# Side-chain replacements in a nanobody against the ferric uptake regulation protein

Target, the ferric uptake regulation protein from Pseudomonadota: MPGVMAKKPTKRRSAADQDKIIVEALRGVGRPLSAYELIEEVRGKGVSAPPTVYRALQRLIEDGLAHRLESLNAFVACDHPHHHGKAVFAICDACGSVKEFDNPAAVKSLQAWAGKNDFSVRSMTMEIRGRCGDCTASHE

Starting binder, a nanobody of 116 residues: QLQLVESGGGLVQAGGSMRLSCAASGSIVGADAGWHRQAPGKQRELVAAITPIKTLYDDSVKGRFTISRDNTKNTVYLQMNSLKVEDTAVYYCARLEYDDGMEFYWGQGTQVTVSS

Backbone model:
């Protein structure tokens, strides 16, 4: 006699639904969010447990839909799902704006170094910090 | 294995002050830390958090509570001033670590009771 087992859980807690809520929160705020800020941002939207938020962030990063800014321990949504760890991020210390861009020459230079030194590159993250044009124009 | 040891809770009169401490077993540089609280019959809620670049506070405690850290002692503090009866709760220290995946750690909690 086979054992009887209960029904499956609801769709409201699927990983895809969780990921969508998290990425929408990141995009909606328009600046980098710490994990704690993100937990608070999504608390009323059915993703309340901190481990659930962290697991969703981890999946989004693996899929190239989000990036951790290591100098800040903060997260941004990425519009380029195929970054493969090659993006450059310019971070304004004054207003918190972040600009994501490619710099193929810098990537190539670092890969050439890695090749000469038998260093196996798994990922590459470049962050530059400073002041954006708008904040520099303010001259405070 | 990260260990968090909370101290400083107890009984205090309304209007009084209290300082909670959360000592970590390793370096706190680069980590995020937070204080949460859980009142009887309520969900655990974020009270204050500190990251390498900022602090944040629940609106109910702004201006009364201050989170801080001492990297040389691997300790995070919550200074609580102008305490109110509604601040009565178990206060939990929390830490977010990034090095081996994203891991979230709780302390055991310390009771804060504010009497009228």
């Amino acid at each position: 006699m086979p054992g009887v087992m209960a029904k499956k859980p609801t769709k409201r807690r699927s990983a895809a639904d969780q990921d969508k809520i998290i990425v929408e929160a990141l995009r909606g705020v328009g600046r980098p969010l710490s994990a704690y800020e993100l937990i608070e941002e999504v608390r009323g939207k059915g993703v309340s447990a901190p481990p659930t938020v962290y697991r969703a962030l981890q999946r989004l990063i693996e899929d190239g839909l989000a990036h951790r800014l290591e100098s800040l321990n903060a997260f941004v949504a990425c519009d380029h799902p195929h970054h493969h760890g090659k993006a450059v991020f310019a971070i304004c210390d004054a207003c918190g704006s972040v600009k994501e861009f490619d710099n193929p020459a810098a990537v190539k230079s670092l890969q050439a170094w890695a090749g000469k030194n038998d260093f196996s590159v798994r990922s590459m993250t470049m962050e530059i910090r400073g002041r954006c044009g708008d904040c520099t124009a303010s001259h405070e | 294995q990260l260990q968090l040891v909370e101290s400083g809770g107890g009984l205090v009169q309304a209007g009084g002050s209290m300082r909670l401490s959360c000592a970590a077993s390793g370096s706190i540089v680069g980590a995020d830390a937070g204080w949460h609280r859980q009142a009887p019959g309520k969900q655990r809620e974020l009270v204050a958090a500190i990251t390498p670049i900022k602090t944040l506070y629940d609106d109910s405690v702004k201006g009364r509570f201050t989170i801080s850290r001492d990297n040389t002692k691997n300790t995070v503090y919550l200074q609580m001033n102008s305490l109110k009866v509604e601040d009565t709760a178990v206060y939990y220290c929390a830490r977010l670590e990034y090095d081996d995946g994203m891991e979230f750690y709780w302390g055991q909690g310390t009771q804060v009771t504010v009497s009228s």

The target site combines helical residues, including Tyr36, Pro50 and Tyr54, with strand residues, including Arg68, Asn73 and Phe75. Numbering runs sequentially along each chain rather than following an antibody scheme. All structures and binding outcomes here come from computation, not measurement. Each round modifies the baseline, meaning the best design so far.

## Round 1: Y98D

Y98D replaces a CDR3 tyrosine that rests against target Arg68, Asn73 and Phe75. The variant is predicted to engage the target far less strongly than the baseline. No reliable pose emerges, but the result suggests that a negative charge near Arg68 cannot substitute for the ring's broad packing surface.

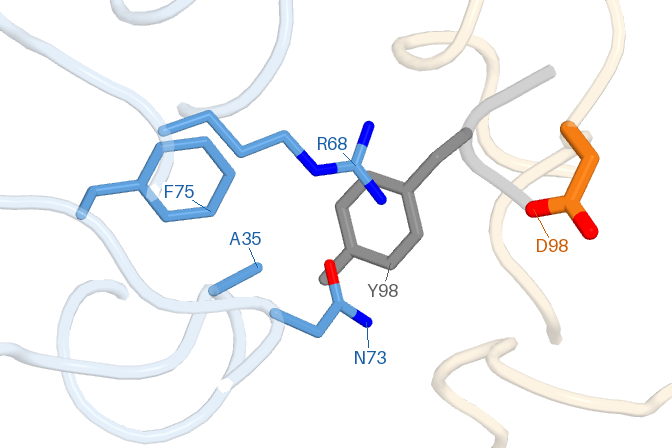
Y98D beside target Arg68, Asn73 and Phe75, with the old side chain gray, the new one orange and target residues blue. These views use one predicted model apiece and draw its polar contacts as dashes; the text follows the consensus of the predictions, so the two can differ.

## Round 2: L96Y

Binder Leu96, in CDR3, lies against target Tyr54. With L96Y, the modelled complex seems more loosely bound. The variant cannot be placed with confidence; the larger, rigid ring may fit poorly where leucine sits.

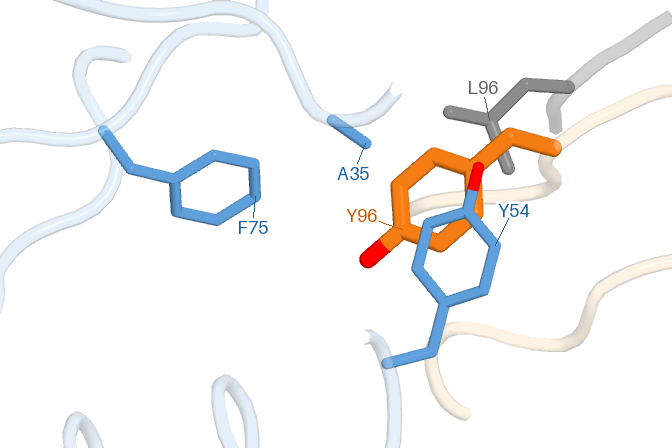
L96Y with target Ala35, Tyr54 and Phe75.

## Round 3: M102I

Binder Met102, also in CDR3, contacts target Tyr54, Leu57 and Phe75. Put simply, M102I is expected to leave the binder sticking about as before. Isoleucine meets target Leu57, Ile61 and Phe75 and makes a backbone hydrogen bond to Gln58. One set of hydrophobic contacts apparently compensates for another, and the baseline keeps methionine.

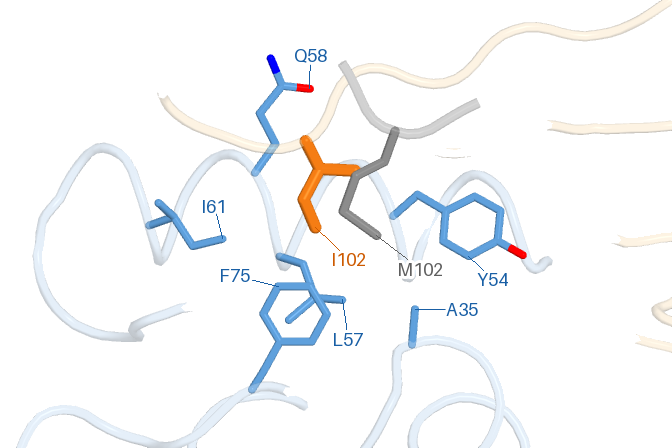
M102I with target Tyr54, Leu57, Gln58, Ile61 and Phe75.

## Round 4: I53L

I53L alters a CDR2 residue that only grazes target Leu72. The variant is computed to engage the target about as strongly as the baseline. Leucine brushes target Pro32, Ser34, Glu37, Leu72 and Ala74, probably too lightly to matter, and is not retained.

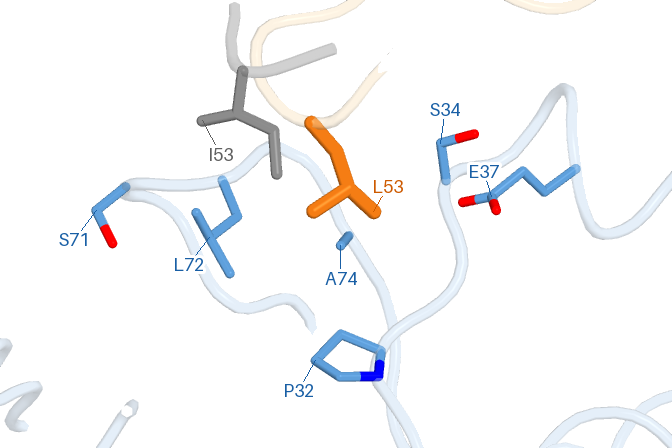
I53L with target Pro32, Ser34, Glu37 and Leu72.

## Round 5: A33M

Binder Ala33, in CDR1, makes marginal contact with target Tyr36. With A33M, the predicted complex seems far more tightly bound, and this variant becomes the baseline.

Methionine also only skims Tyr36, so direct contact does not explain the gain. The pose shifts, however: binder Leu96 moves from target Tyr54 to Ala35, and binder Tyr98 exchanges target Asn73 for Tyr54. Binder Lys54 loses its salt bridge to target Glu37 and settles against Arg31. The longer side chain may act indirectly, by changing how the loops sit on the site.

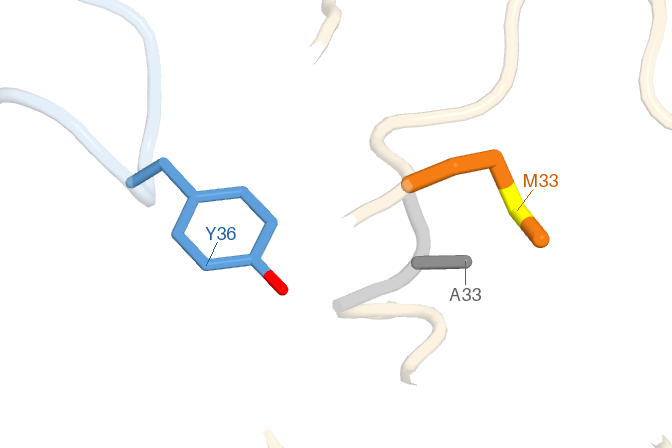
A33M with target Tyr36.

## Round 6: T51S and A94V

T51S changes a CDR2 residue lying against target Ser34 and Tyr36, while A94V changes a CDR3 residue that scarcely reaches Tyr36. Together they are predicted to make the binder stick far less tightly.

Binder Ser51 holds no steady contact, and Val94 remains peripheral. Elsewhere, binder Asp32 loses its packing against target Tyr36, and binder Asp99 its salt bridge to target Arg68. Either the missing threonine methyl or the added valine bulk could unsettle the loops.

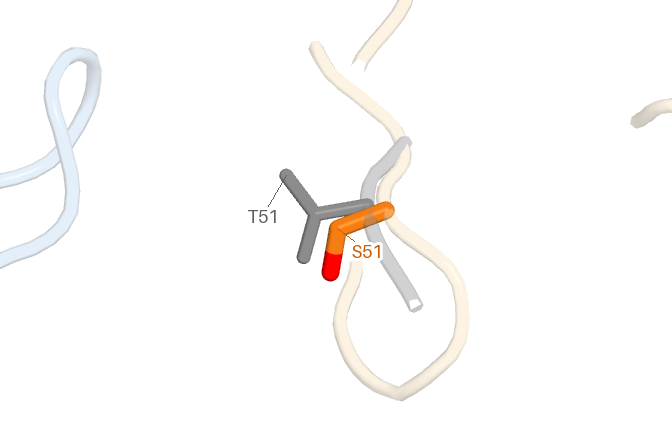
T51S, with the old binder laid onto the new pose and no target residue near enough to draw.

## Round 7: P52A and F104Y

P52A replaces a CDR2 proline in light contact with target Leu72 and Asn73, and F104Y a CDR3 ring seated on target Tyr36 and Pro50. The variant is predicted to engage the target more strongly than the baseline, and both replacements are carried forward.

Binder Ala52 grazes Leu72, Tyr104 preserves the ring's contacts, and binder Glu97 gains a salt bridge to target Arg68. That charge pair may contribute, although neither replacement can be credited separately.

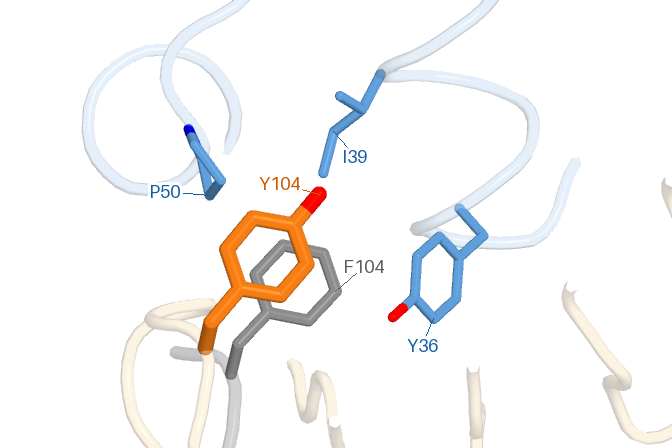
F104Y with target Tyr36, Ile39 and Pro50.

## Round 8: E97W and Y98A

Binder Glu97 pairs with target Arg68, while binder Tyr98 now spans target Tyr54, Leu57, Ile61, Arg68 and Phe75. With E97W and Y98A, the modelled complex seems more loosely bound. The tryptophan finds no stable partner, and the alanine only brushes target Ala35, Tyr54 and Arg68. The loss plausibly reflects the missing salt bridge, the missing aromatic packing, or both.

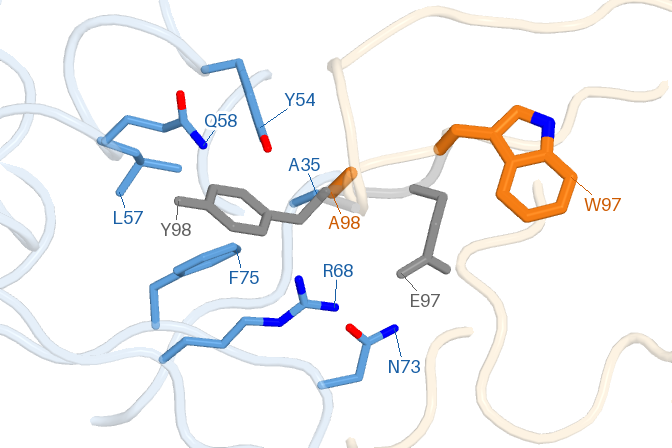
E97W and Y98A with target Tyr54, Leu57, Arg68 and Phe75.

## Round 9: L96D and E97D

Binder Leu96 nestles among target Ala35, Tyr36, Ile39 and Pro50, and binder Glu97 bridges to target Arg68. In short, L96D with E97D is expected to make the binder stick far less tightly. No dependable pose is available. A charge in the hydrophobic patch is probably costly, and the shorter acid at position 97 may also reach Arg68 less easily.

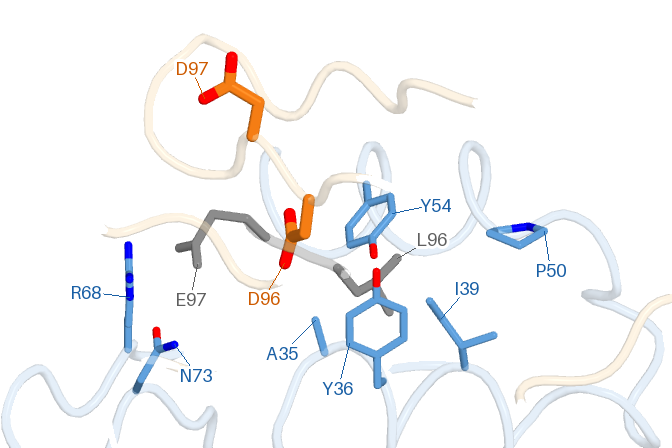
L96D and E97D with target Ala35, Tyr36, Ile39, Pro50 and Arg68.

## Round 10: L96D

L96D alone replaces the leucine facing target Ala35, Tyr36, Ile39 and Pro50. This variant is computed to engage the target far less strongly than the baseline. Its placement is again uncertain. The single replacement thus suffices for a large loss, likely because a carboxylate gives up water here without finding a charged partner. The effect of E97D remains unresolved.

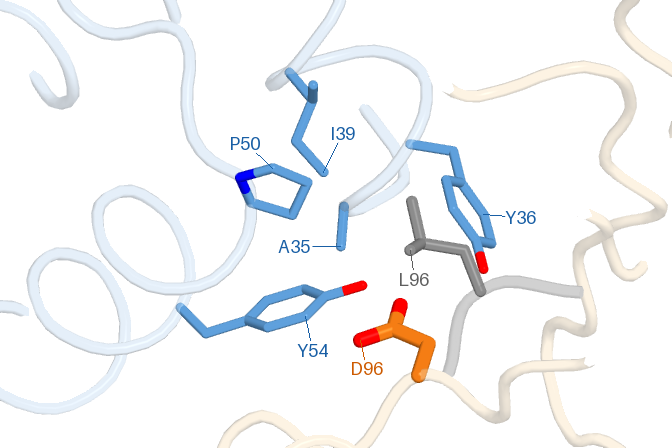
L96D with target Ala35, Tyr36, Ile39 and Pro50.

## Round 11: M102Y

Binder Met102 now lies among target Ala35, Ile39, Pro50, Val53, Tyr54 and Leu57. With M102Y, the predicted complex seems far more loosely bound.

Tyrosine touches the same residues, but CDR1 loses hydrogen bonds, from binder Gly30 to target Asn73 and from binder Asp32 to the target backbone at Ala35 and Tyr36. Since isoleucine is tolerated in the earlier pose, the likely difficulty is a bulky ring that fits only by displacing other parts of the binder.

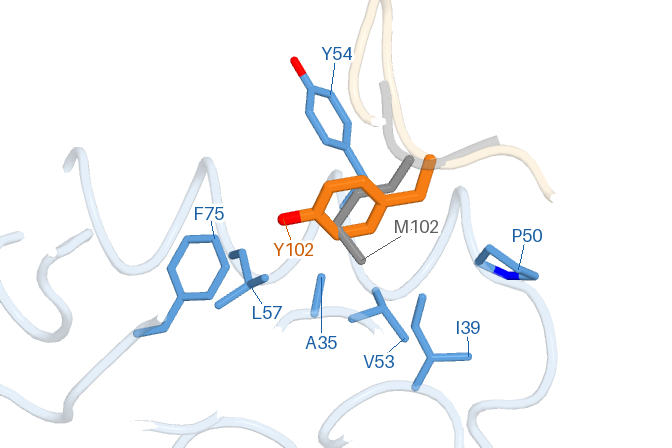
M102Y with target Ala35, Ile39, Pro50, Val53, Tyr54 and Leu57.

## Round 12: M33W and Y104L

Binder Met33 skims target Tyr36, and binder Tyr104 rests on target Tyr36 and Pro50. Put simply, M33W with Y104L is predicted to make the binder stick far less tightly.

Tryptophan still hardly reaches Tyr36, and leucine contacts target Tyr54 instead of the ring's former partners. Binder Asp32 loses its hydrogen bonds to the target backbone, and binder Leu46 leaves target Glu40. Excess bulk at position 33 or the missing ring at 104 could be responsible.

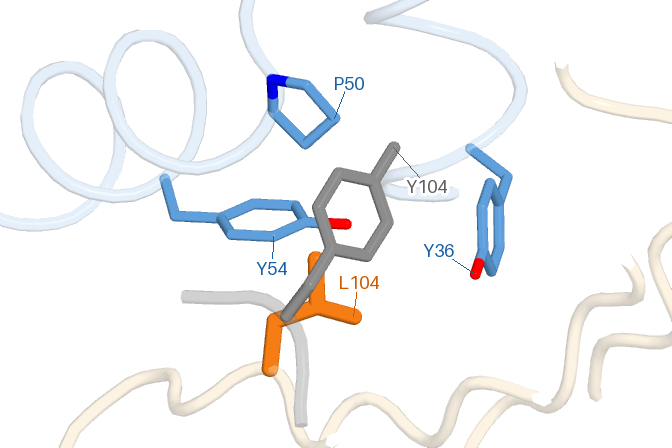
Y104L with target Tyr36, Pro50 and Tyr54, the old binder laid onto the new pose.

## Round 13: D32L

D32L replaces the CDR1 aspartate that leans on target Tyr36 and hydrogen-bonds to the backbone of Ala35 and Tyr36. The variant is expected to engage the target far less strongly than the baseline. It yields no trustworthy pose. Leucine's side chain cannot accept hydrogen bonds, so the replacement probably removes a polar anchor.

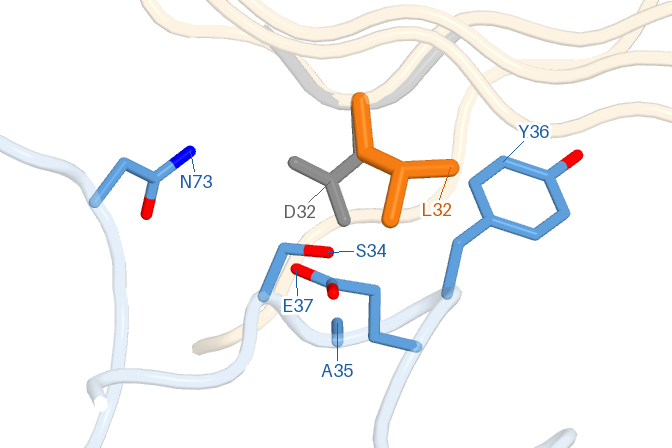
D32L laid onto the earlier design's pose, with target Ser34, Ala35, Tyr36, Glu37 and Asn73.

## Round 14: A52G and D99L

Binder Ala52 lightly touches target Leu72, and binder Asp99 forms a salt bridge with target Arg68. With A52G and D99L, the computed complex seems more loosely bound.

Glycine still grazes Leu72, while leucine lies against Arg68 without pairing its charge. Among other changes, binder Asp32 loses its hydrogen bond to target Tyr36. The lost salt bridge or a more flexible CDR2 may account for the decline.

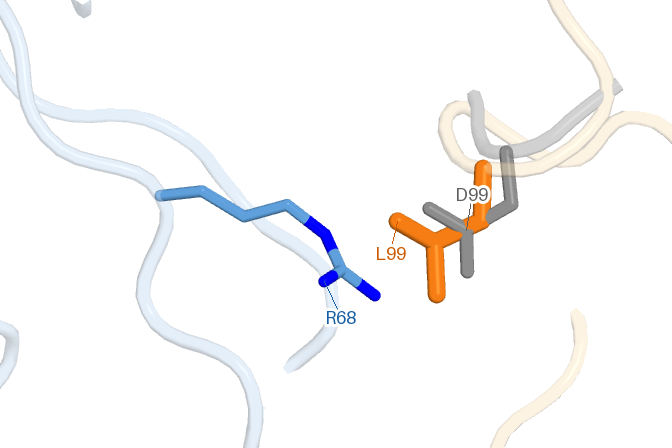
D99L with target Arg68.

## Round 15: T51S and Y98R

Binder Thr51 contacts target Ser34, and binder Tyr98 covers target Tyr54, Leu57, Ile61, Arg68 and Phe75. Together, T51S and Y98R are predicted to make the binder stick less tightly.

Serine keeps only faint contact with Ser34. Arginine hydrogen-bonds to target Asn73 but leaves the hydrophobic residues and brings positive charge close to Arg68, which loses its salt bridge with binder Glu97. Repulsion and reduced packing are plausible causes, though T51S may share responsibility.

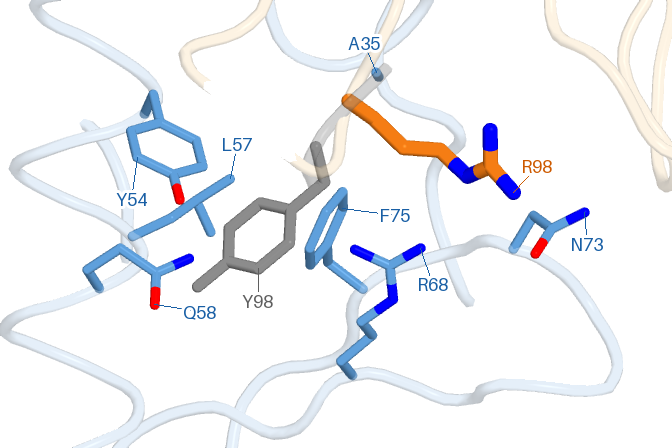
Y98R with target Tyr54, Leu57, Arg68, Asn73 and Phe75.

## Final design: A33M, P52A and F104Y

The best design is the round 7 variant, which is predicted to bind far more strongly than the starting nanobody.

Final sequence: QLQLVESGGGLVQAGGSMRLSCAASGSIVGADMGWHRQAPGKQRELVAAITAIKTLYDDSVKGRFTISRDNTKNTVYLQMNSLKVEDTAVYYCARLEYDDGMEYYWGQGTQVTVSS

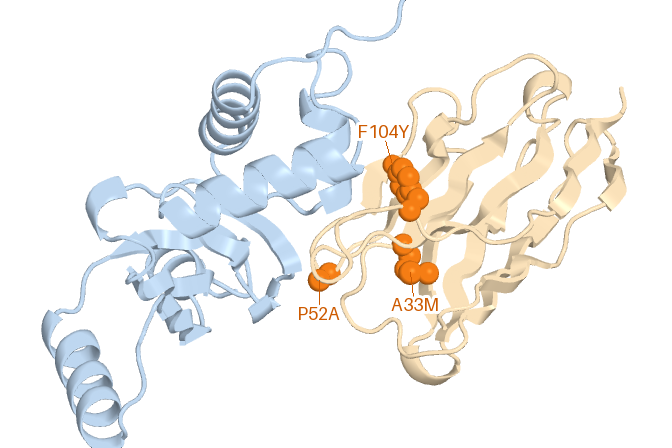
The final complex, with the target pale blue, the binder pale orange and the side chains from A33M, P52A and F104Y as orange spheres.

## What the target wants from a binder

The predictions favor a hydrophobic CDR3 surface of well-matched size. Binder Leu96 and Met102 cover the patch around target Ala35, Ile39 and Pro50, binder Tyr98 spreads from target Tyr54 to Phe75, and a ring at binder position 104 meets target Tyr36 and Pro50. Methionine at binder position 33 appears to support this pose indirectly, while Ala52 and Tyr104 are favored as a pair.

Around this core, the preferred designs keep binder Asp32 as a hydrogen-bond acceptor for the target backbone. They also keep binder Thr51, and acids at positions 97 and 99 facing target Arg68, although that evidence comes only from paired replacements.

The predictions argue against aspartate at binder positions 96 or 98, tyrosine at 96 or 102, and leucine at 32. Less conclusively, they disfavor a small or positively charged residue at 98, and tryptophan at 33 combined with loss of the ring at 104.